# Binding a helical patch on ATP synthase subunit delta

This site on ATP synthase subunit delta, from Acidobacteriota, posed a problem of mixed chemistry. Nonpolar side chains such as Leu36, Val46, Val60 and Ile64 lay among charged ones such as Glu39, Glu45 and Arg67. A binder had to shield the first group from water without leaving the second short of polar partners.

Target sequence: MASVVNIYARAFADVVIDKRLDPTKTLDEVEQIAALFRESKALREVWEAPSIPAEQKRAVLDAIVKRAGISKMVRNFVAVVIDKRRTKFFDEIVTQFAQELNQRLGFAEAEITTIRELKADERKELERDLERVTGKKIKARYDQDEAILGGAVARVGSTVFDGSVRGQLERIRQQLVAGGV

Starting design, a 64-residue minibinder: MSEEERKRREAILADAADVIYQGYLRSGNEDLLEKSLMALAELSPELRAQLIKKFPELEKEHNQ

Predicted structure:
């Protein structure tokens, strides 16, 4: 049901943009419910059971929303998914919704390669630097590769930011060639 | 997952279990009872023990 997933995901992305909701907070709230859905067999069975009336399924949602401090707009979106009996696609819908927001709002996925695992503060600093340079919010994934000579290499879309020693040497070499013109 | 995050999610699921059980009390729907007991079983023993006191069917069986 890829088309059903896309319909729900696009519709809620439209709401986020049209109502000028905070996209980061909205996505975090939807992800919280998705995490509960993945972790609790009881929750999945309640929401998927044809024998349980929609009103009672929504009462369970409202308890979650109240305890977690989730917004009314996110609550209403999930309630629609429950009412239309689409909860078996909920994880896919949330995944596609995140992708829709990333595409529409200029979020950039970054692949960051380092020699060693970065500390949390080092990761935050690097991500802020990438946001400054790209003008986009960064969703980073980290890998290790001993082949770089030090520092970090970040790939954001088709752009490569090479802070390695090798990259610095290549930039100097290119400057020498360009300066001859 | 941090212990703080785990406790937070568990508190949310505990509230859900209670609401499912209250739905059973209002409707008599045995599926709701079964689902509330399943949700209760997913909680830590500490929190489960606190919530069992709210589920009269379990207190009756325990006291028998």
């Amino acid at each position: 049901m890829a088309s059903v997933v896309n319909i729900y995901a696009r519709a809620f992305a439209d709401v986020v943009i049209d109502k000028r909701l905070d996209p980061t907070k909205t996505l975090d709230e939807v992800e919280q419910i998705a995490a509960l859905f993945r972790e609790s067999k009881a929750l999945r069975e309640v929401w998927e059971a044809p024998s349980i009336p929609a009103e009672q399924k929504r009462a369970v949602l409202d308890a979650i929303v109240k305890r977690a401090g989730i917004s009314k707009m996110v609550r209403n979106f999930v309630a629609v998914v429950i009412d239309k009996r689409r909860t078996k696609f909920f994880d896919e819908i949330v995944t596609q919704f995140a992708q829709e927001l990333n595409q529409r709002l200029g979020f950039a996925e970054a692949e960051i390669t380092t020699i060693r695992e970065l500390k949390a503060d080092e990761r935050k600093e690097l991500e802020r630097d990438l946001e400054r340079v790209t003008g986009k919010k960064i969703k980073a994934r980290y890998d290790q590769d001993e082949a770089i000579l030090g520092g970090a290499v970040a790939r954001v879309g088709s752009t490569v930011f090479d802070g390695s020693v090798r990259g610095q040497l290549e930039r100097i070499r290119q400057q020498l060639v360009a300066g001859g013109v | 997952m941090s212990e703080e995050e785990r406790k937070r999610r568990e508190a949310i699921l505990a509230d859900a279990a209670d609401v499912i059980y209250q739905g059973y009390l209002r409707s008599g729907n045995e599926d709701l009872l079964e689902k509330s007991l399943m949700a209760l079983a997913e909680l830590s023993p500490e929190l489960r023990a606190q919530l069992i006191k709210k589920f009269p069917e379990l207190e009756k069986e325990h006291n028998q």

All structures and binding outcomes described here were computed, and none was measured. Each trial made substitutions in the incumbent, the best design up to that point, and was compared with it.

## Charged and polar contacts of the two helices

Trial 1 combined p.Arg9Asp and p.Lys35Gly, which, per the model, probably impaired recognition of the target severely. Binder Arg9, in the first helix, had rested on target Leu36 and formed a salt bridge with Glu39. Binder Lys35, in the second, had lain against target Glu45 and Val46, pairing its charge with the glutamate. The variant could not be placed reliably, so its contacts were unknown. Removing both positive partners from an acidic surface was a plausible cause.

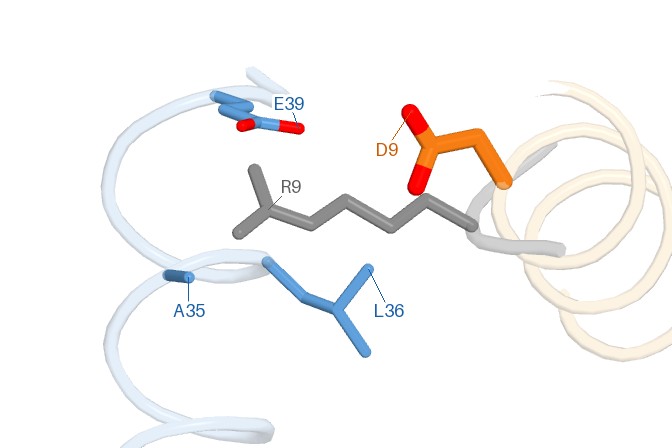
The p.Arg9Asp substitution near target Ala35, Leu36 and Glu39, with the variant laid onto the earlier pose, the old side chain gray, the new orange and target residues blue. Here and below, any dashes link polar atoms that lie close in one sampled model; the text goes by what most predictions agree on, which may be fewer bonds.

In trial 2, with p.Asp18Ser and p.Lys35Tyr, predicted binding was far stronger than in the incumbent. Binder position 18 made no lasting contact before or after. Tyr35 gave up the salt bridge but kept touching target Glu45 and Val46, and it also reached Ala49 and Ile52 in the adjoining loop. Covering more nonpolar surface with a broad ring may have outweighed an exposed ion pair, although neither substitution was tested alone. This variant became the incumbent.

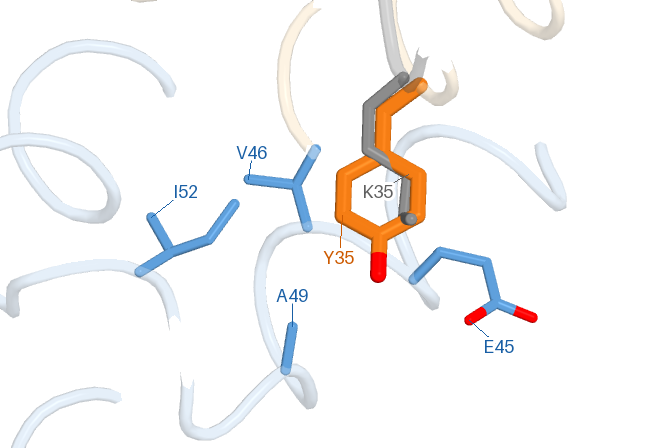
The p.Lys35Tyr substitution with target Glu45, Val46, Ala49 and Ile52.

Following p.Asp31Glu and p.Glu42Lys in trial 3, the target was expected to be bound about as well as by the incumbent. Binder Glu31 preserved the hydrogen bond to target Ser51. Binder Glu42, in the second helix, had hydrogen-bonded to target Ser40 and the backbone of Lys41 and Ala42, whereas lysine held no stable contact. Binder Asn29 also lost its bond to the Ser51 backbone, and Tyr35 its contact with Ala49. The contacts did not explain why this cost so little. The incumbent stayed.

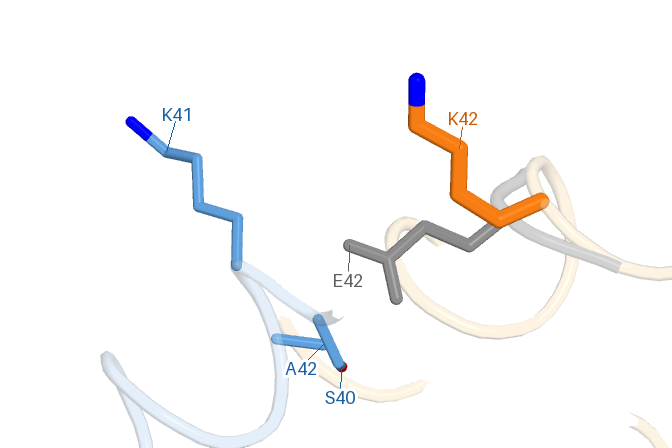
The p.Glu42Lys substitution with target Ser40, Lys41 and Ala42.

The trial 4 variant, p.Met1Ala with p.Arg8Leu, engaged the target far less strongly than the incumbent in the prediction, and was discarded. Binder Met1 had only grazed target Glu39, and alanine made no lasting contact. Binder Arg8 had hydrogen-bonded to target Gln32, while Leu8 leaned on Arg67 instead. A leucine side chain cannot donate hydrogen bonds, which made position 8 the likelier source of the loss.

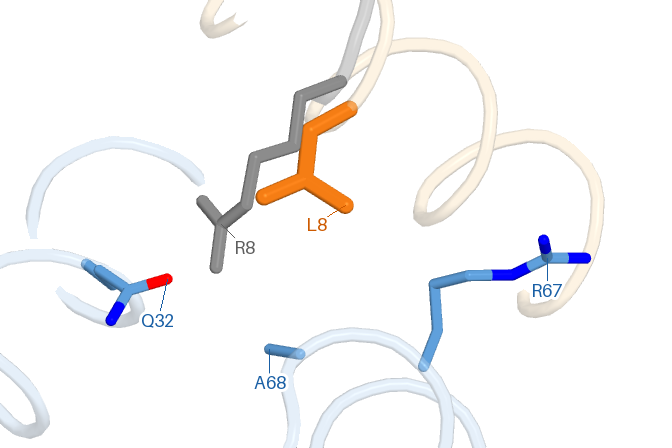
The p.Arg8Leu substitution with target Gln32, Arg67 and Ala68.

## The nonpolar middle of the interface

Trial 5 introduced p.Leu13Phe, p.Asp15Glu and p.Ile20Asn, which, per the model, probably weakened recognition greatly. In the binder's first helix, Leu13 had contacted target Leu36 and Ser40, Asp15 had paired with Arg67, and Ile20 had covered Val46. No trustworthy pose emerged, and the variant was dropped. A polar amide against a valine would be costly to bury, but the larger ring or longer acid could also have disturbed the fit.

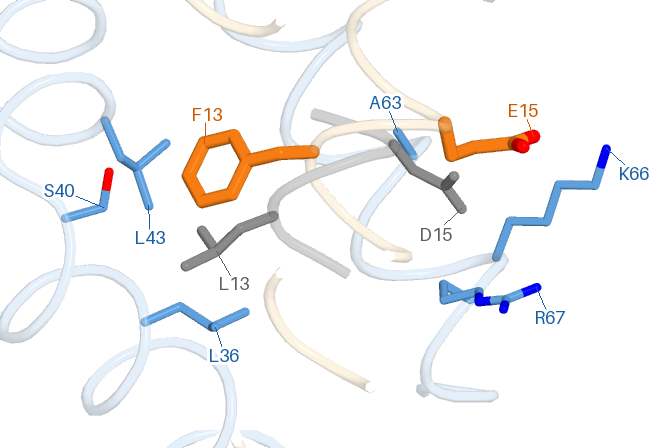
The p.Leu13Phe and p.Asp15Glu substitutions with target Leu36, Ser40, Leu43, Ala63, Lys66 and Arg67.

In trial 6, with p.Arg9Gln, p.Leu32Met and p.Tyr35Val, modelled binding was far weaker than in the incumbent, which remained. Binder Gln9 still met target Leu36 but lost the Glu39 salt bridge. Binder Met32 touched target Ile52 and Gln56, as leucine had. The short Val35 reached only target Ala42 and Val46, abandoning Glu45, Ala49 and Ile52. Elsewhere, binder Ile20 gained target Val60 and Ile12 lost Ala68. The missing charge and reduced coverage could both have mattered.

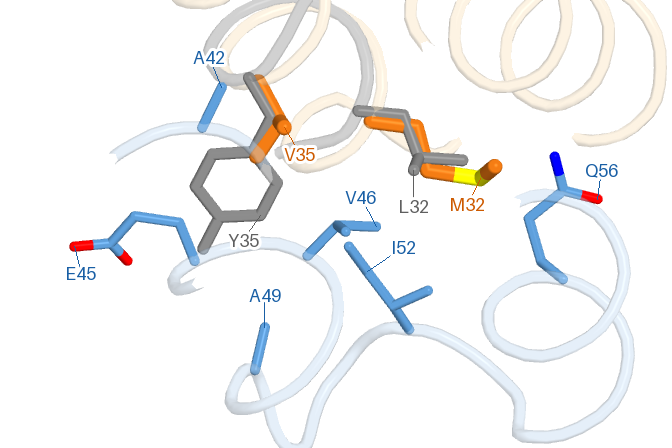
The p.Tyr35Val and p.Leu32Met substitutions with target Ala42, Glu45, Val46, Ala49, Ile52 and Gln56.

Following p.Ile12Val, p.Val19Tyr and p.Tyr35Phe in trial 7, the target was predicted to be bound worse than by the incumbent, which was kept. Phe35 retained all the tyrosine's partners, directing suspicion toward the first helix. There, binder Val12 kept target Ile64 and Arg67 but exchanged Ala68 for Leu36. Binder Tyr19 kept its backbone bond to target Gln56 and its contact with Ala63, yet lost Ala59 and Val60. The ring may have fitted that surface less snugly than valine.

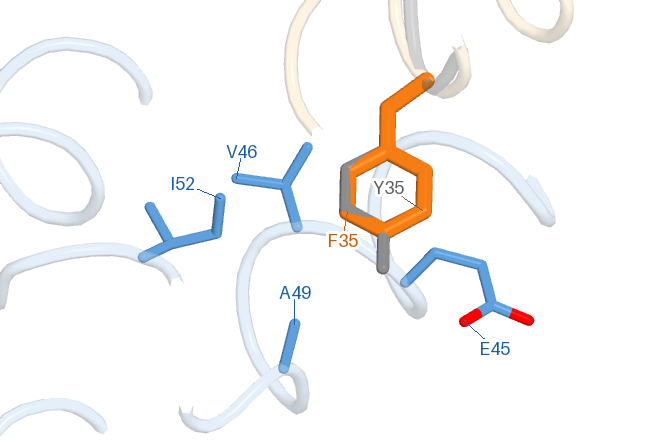
The p.Tyr35Phe substitution with target Glu45, Val46, Ala49 and Ile52.

## The rim of the site

The trial 8 variant, p.Arg9Tyr with p.Met38Glu, engaged the target less strongly than the incumbent in the model, and was set aside. Binder Tyr9 still lay against target Leu36 and Glu39, but a hydrogen bond to the Glu39 backbone replaced the salt bridge. Binder Met38 had spanned target Lys41, Ala42 and Glu45; Glu38 rested only on Ala42 and brought negative charge close to Glu45. Binder Leu13 also left target Leu36. Losing an attraction while adding a repulsion offered a reasonable explanation.

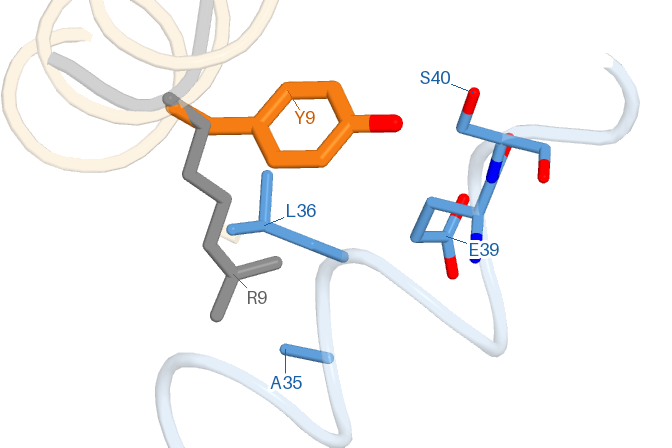
The p.Arg9Tyr substitution with target Ala35, Leu36, Glu39 and Ser40.

Trial 9 paired p.Asn29Val with p.Ala39Met, which, per the model, probably impaired recognition. Binder Asn29, in the loop between the helices, had hydrogen-bonded to the backbone of target Ser51; valine merely brushed Ser51 and Ile52. Binder Met39 settled against target Ala42 and Leu43, where alanine had scarcely reached Ala42, and Ile20 gained Val60. Added nonpolar contact thus brought no net benefit, perhaps because of the lost bond or crowding by methionine. The incumbent stood.

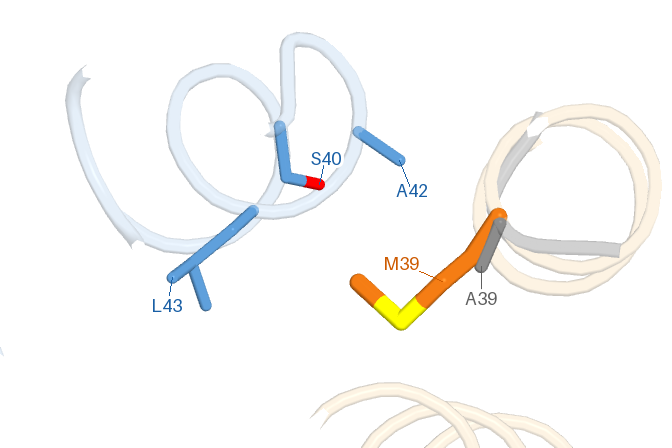
The p.Ala39Met substitution with target Ser40, Ala42 and Leu43.

In trial 10, with p.Ala11Glu, p.Arg26Ser and p.Met38Leu, computed binding was about as strong as in the incumbent, which was retained. Binder Glu11, like alanine, only skimmed target Arg67, forming no salt bridge. Ser26 gave up a marginal contact with target Gln56. Binder Leu38 kept target Lys41 and Ala42 but not Glu45. These contacts appeared forgiving, and leucine, unlike the earlier glutamate, put no like charge beside Glu45.

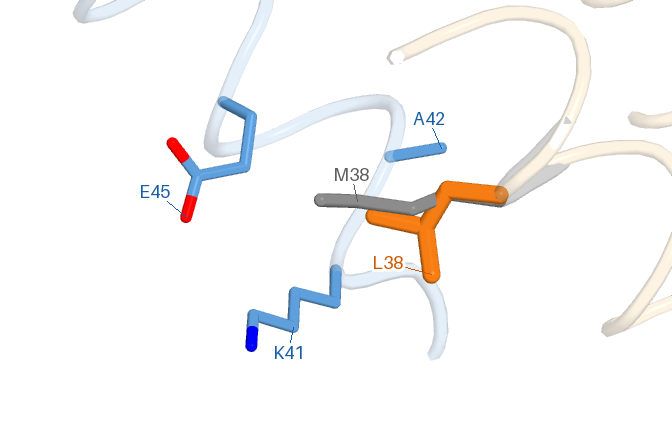
The p.Met38Leu substitution with target Lys41, Ala42 and Glu45.

## Target Ser40 and its surroundings

Following p.Ala17Tyr, p.Gln22Glu and p.Leu43Ser in trial 11, the target was expected to be bound better than by the incumbent. None of these binder positions had held a stable contact, and only Tyr17 acquired one, a hydrogen bond from the first helix to target Ser40. Binder Ala16 gained target Ile64, while Leu13 lost Ser40 and Val19 lost Ala63. Tyrosine's reach and hydroxyl offered the most direct explanation, though its contribution was not isolated. All three substitutions passed into the new incumbent.

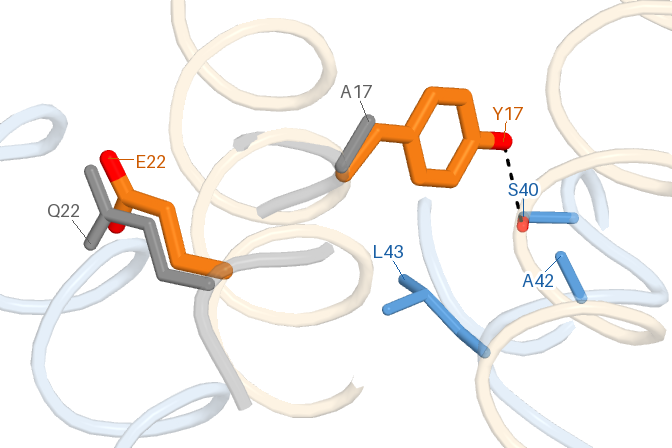
The p.Ala17Tyr and p.Gln22Glu substitutions with target Ser40, Ala42 and Leu43.

The trial 12 variant, carrying p.Leu13Phe, p.Leu32Met and p.Glu42Tyr, was predicted to engage the target less strongly than the incumbent, and was not kept. Binder Phe13 extended from target Leu36 to Glu39 and Ser40, Met32 kept leucine's partners, and Ile12 gained Leu36. Binder Tyr42, however, lost the glutamate's hydrogen bonds to target Ser40, Lys41 and Ala42. That loss may have contributed, but trial 3 had tolerated it, so the phenylalanine also remained suspect.

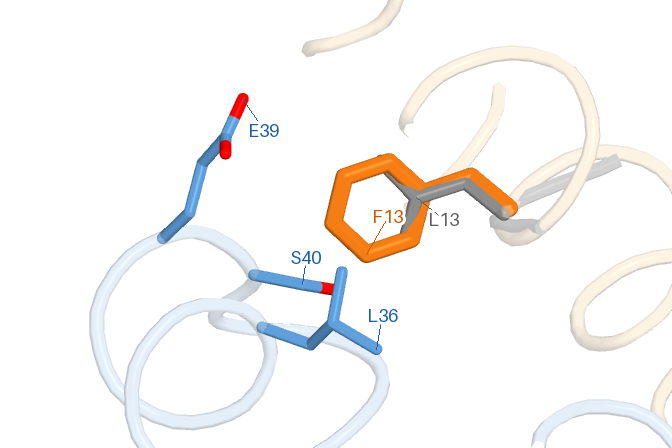
The p.Leu13Phe substitution with target Leu36, Glu39 and Ser40, the old binder laid onto the new pose.

Trial 13 joined p.Tyr17Gln and p.Glu42Gln, which, per the model, probably impaired recognition severely. Binder Gln17 no longer bonded to target Ser40, and Gln42 only grazed Glu39, Ser40 and Lys41. Binder Leu13 regained contact with Ser40, but both hydrogen-bonding partners of that serine were gone. A neutral amide accepts hydrogen bonds less strongly than a carboxylate, which may have mattered here. The incumbent was unchanged.

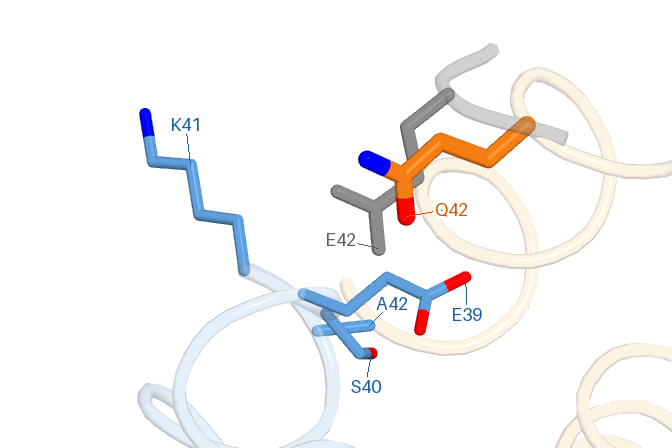
The p.Glu42Gln substitution with target Glu39, Ser40, Lys41 and Ala42.

In trial 14, with p.Ala39Val and p.Glu42Gly, modelled binding was far weaker than in the incumbent, which stayed. Binder Val39, like alanine, hardly reached target Ala42, while Gly42 lost all the glutamate's contacts. Glycine and, less so, valine are poorer helix formers than the residues they replaced. A less stable second helix could therefore help explain why this variant fared worse than the one bearing Lys42.

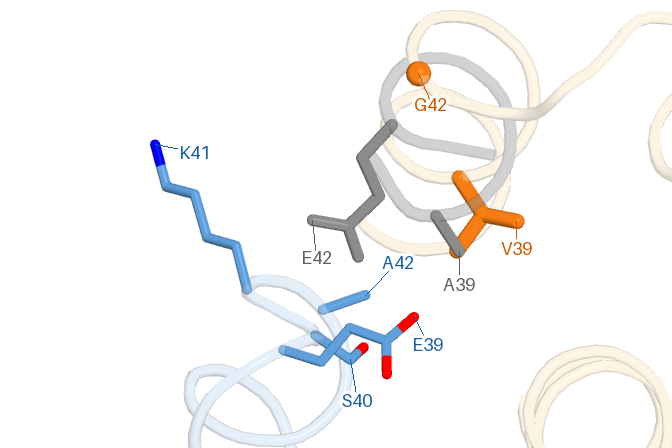
The p.Glu42Gly and p.Ala39Val substitutions with target Glu39, Ser40, Lys41 and Ala42.

Following p.Ala11Val, p.Leu13Met and p.Tyr35Leu in trial 15, the target was predicted to be bound about as well as by the incumbent, which was retained. Binder Leu35 kept target Glu45 and Val46 but lost Ala49 and Ile52. Meanwhile, binder Val11 made fuller contact with target Arg67, and Met13 added Leu43 to Leu36. These gains may have offset the loss, or leucine may simply have been adequate at position 35.

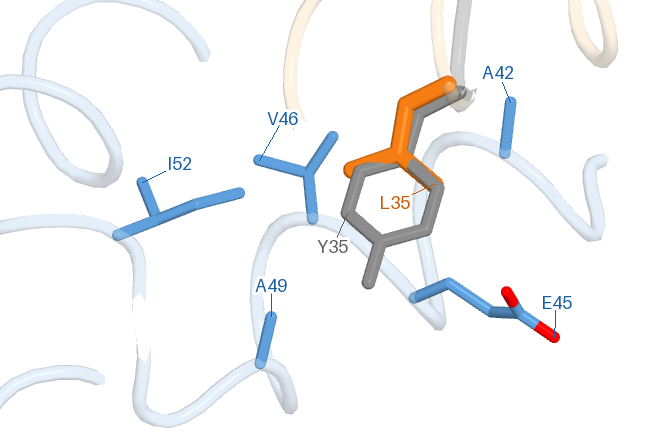
The p.Tyr35Leu substitution with target Ala42, Glu45, Val46, Ala49 and Ile52.

## The whole interface

The best design overall came from trial 11 and carried p.Ala17Tyr, p.Asp18Ser, p.Gln22Glu, p.Lys35Tyr and p.Leu43Ser. It had a confidently modelled interface and was predicted to bind far better than the start.

Its sequence: MSEEERKRREAILADAYSVIYEGYLRSGNEDLLEYSLMALAESSPELRAQLIKKFPELEKEHNQ

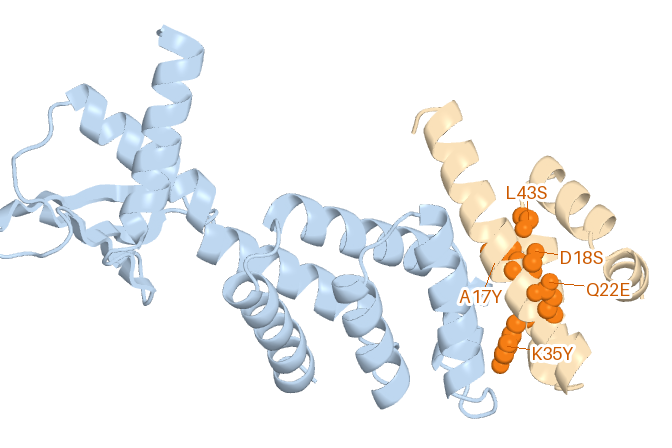
The final complex, with the target pale blue, the binder pale orange and side chains differing from the start as orange spheres.

Because substitutions came in groups, preferences at single positions remained inferences. The predictions favored aliphatic side chains at binder positions 12, 13, 19, 20 and 32, covering target Ile64, Leu36, Val60, Val46 and Ile52, respectively. At position 35 they favored a large, uncharged side chain over target Val46, with tyrosine reaching Ala49 and Ile52 and leucine tolerated alongside other changes.

Around this core, they favored polar partners: binder Arg8 for target Gln32, Arg9 for Glu39, Asp15 for Arg67, and Asn29 and an acid at position 31 for Ser51. Target Ser40 was best served by binder Tyr17 together with Glu42, although one variant did without that glutamate at little predicted cost.

The predictions argued against removing either arginine, placing an acid at binder position 38 beside target Glu45, introducing glycine into the second helix, and putting rings at positions 13 or 19 or a polar side chain at position 20.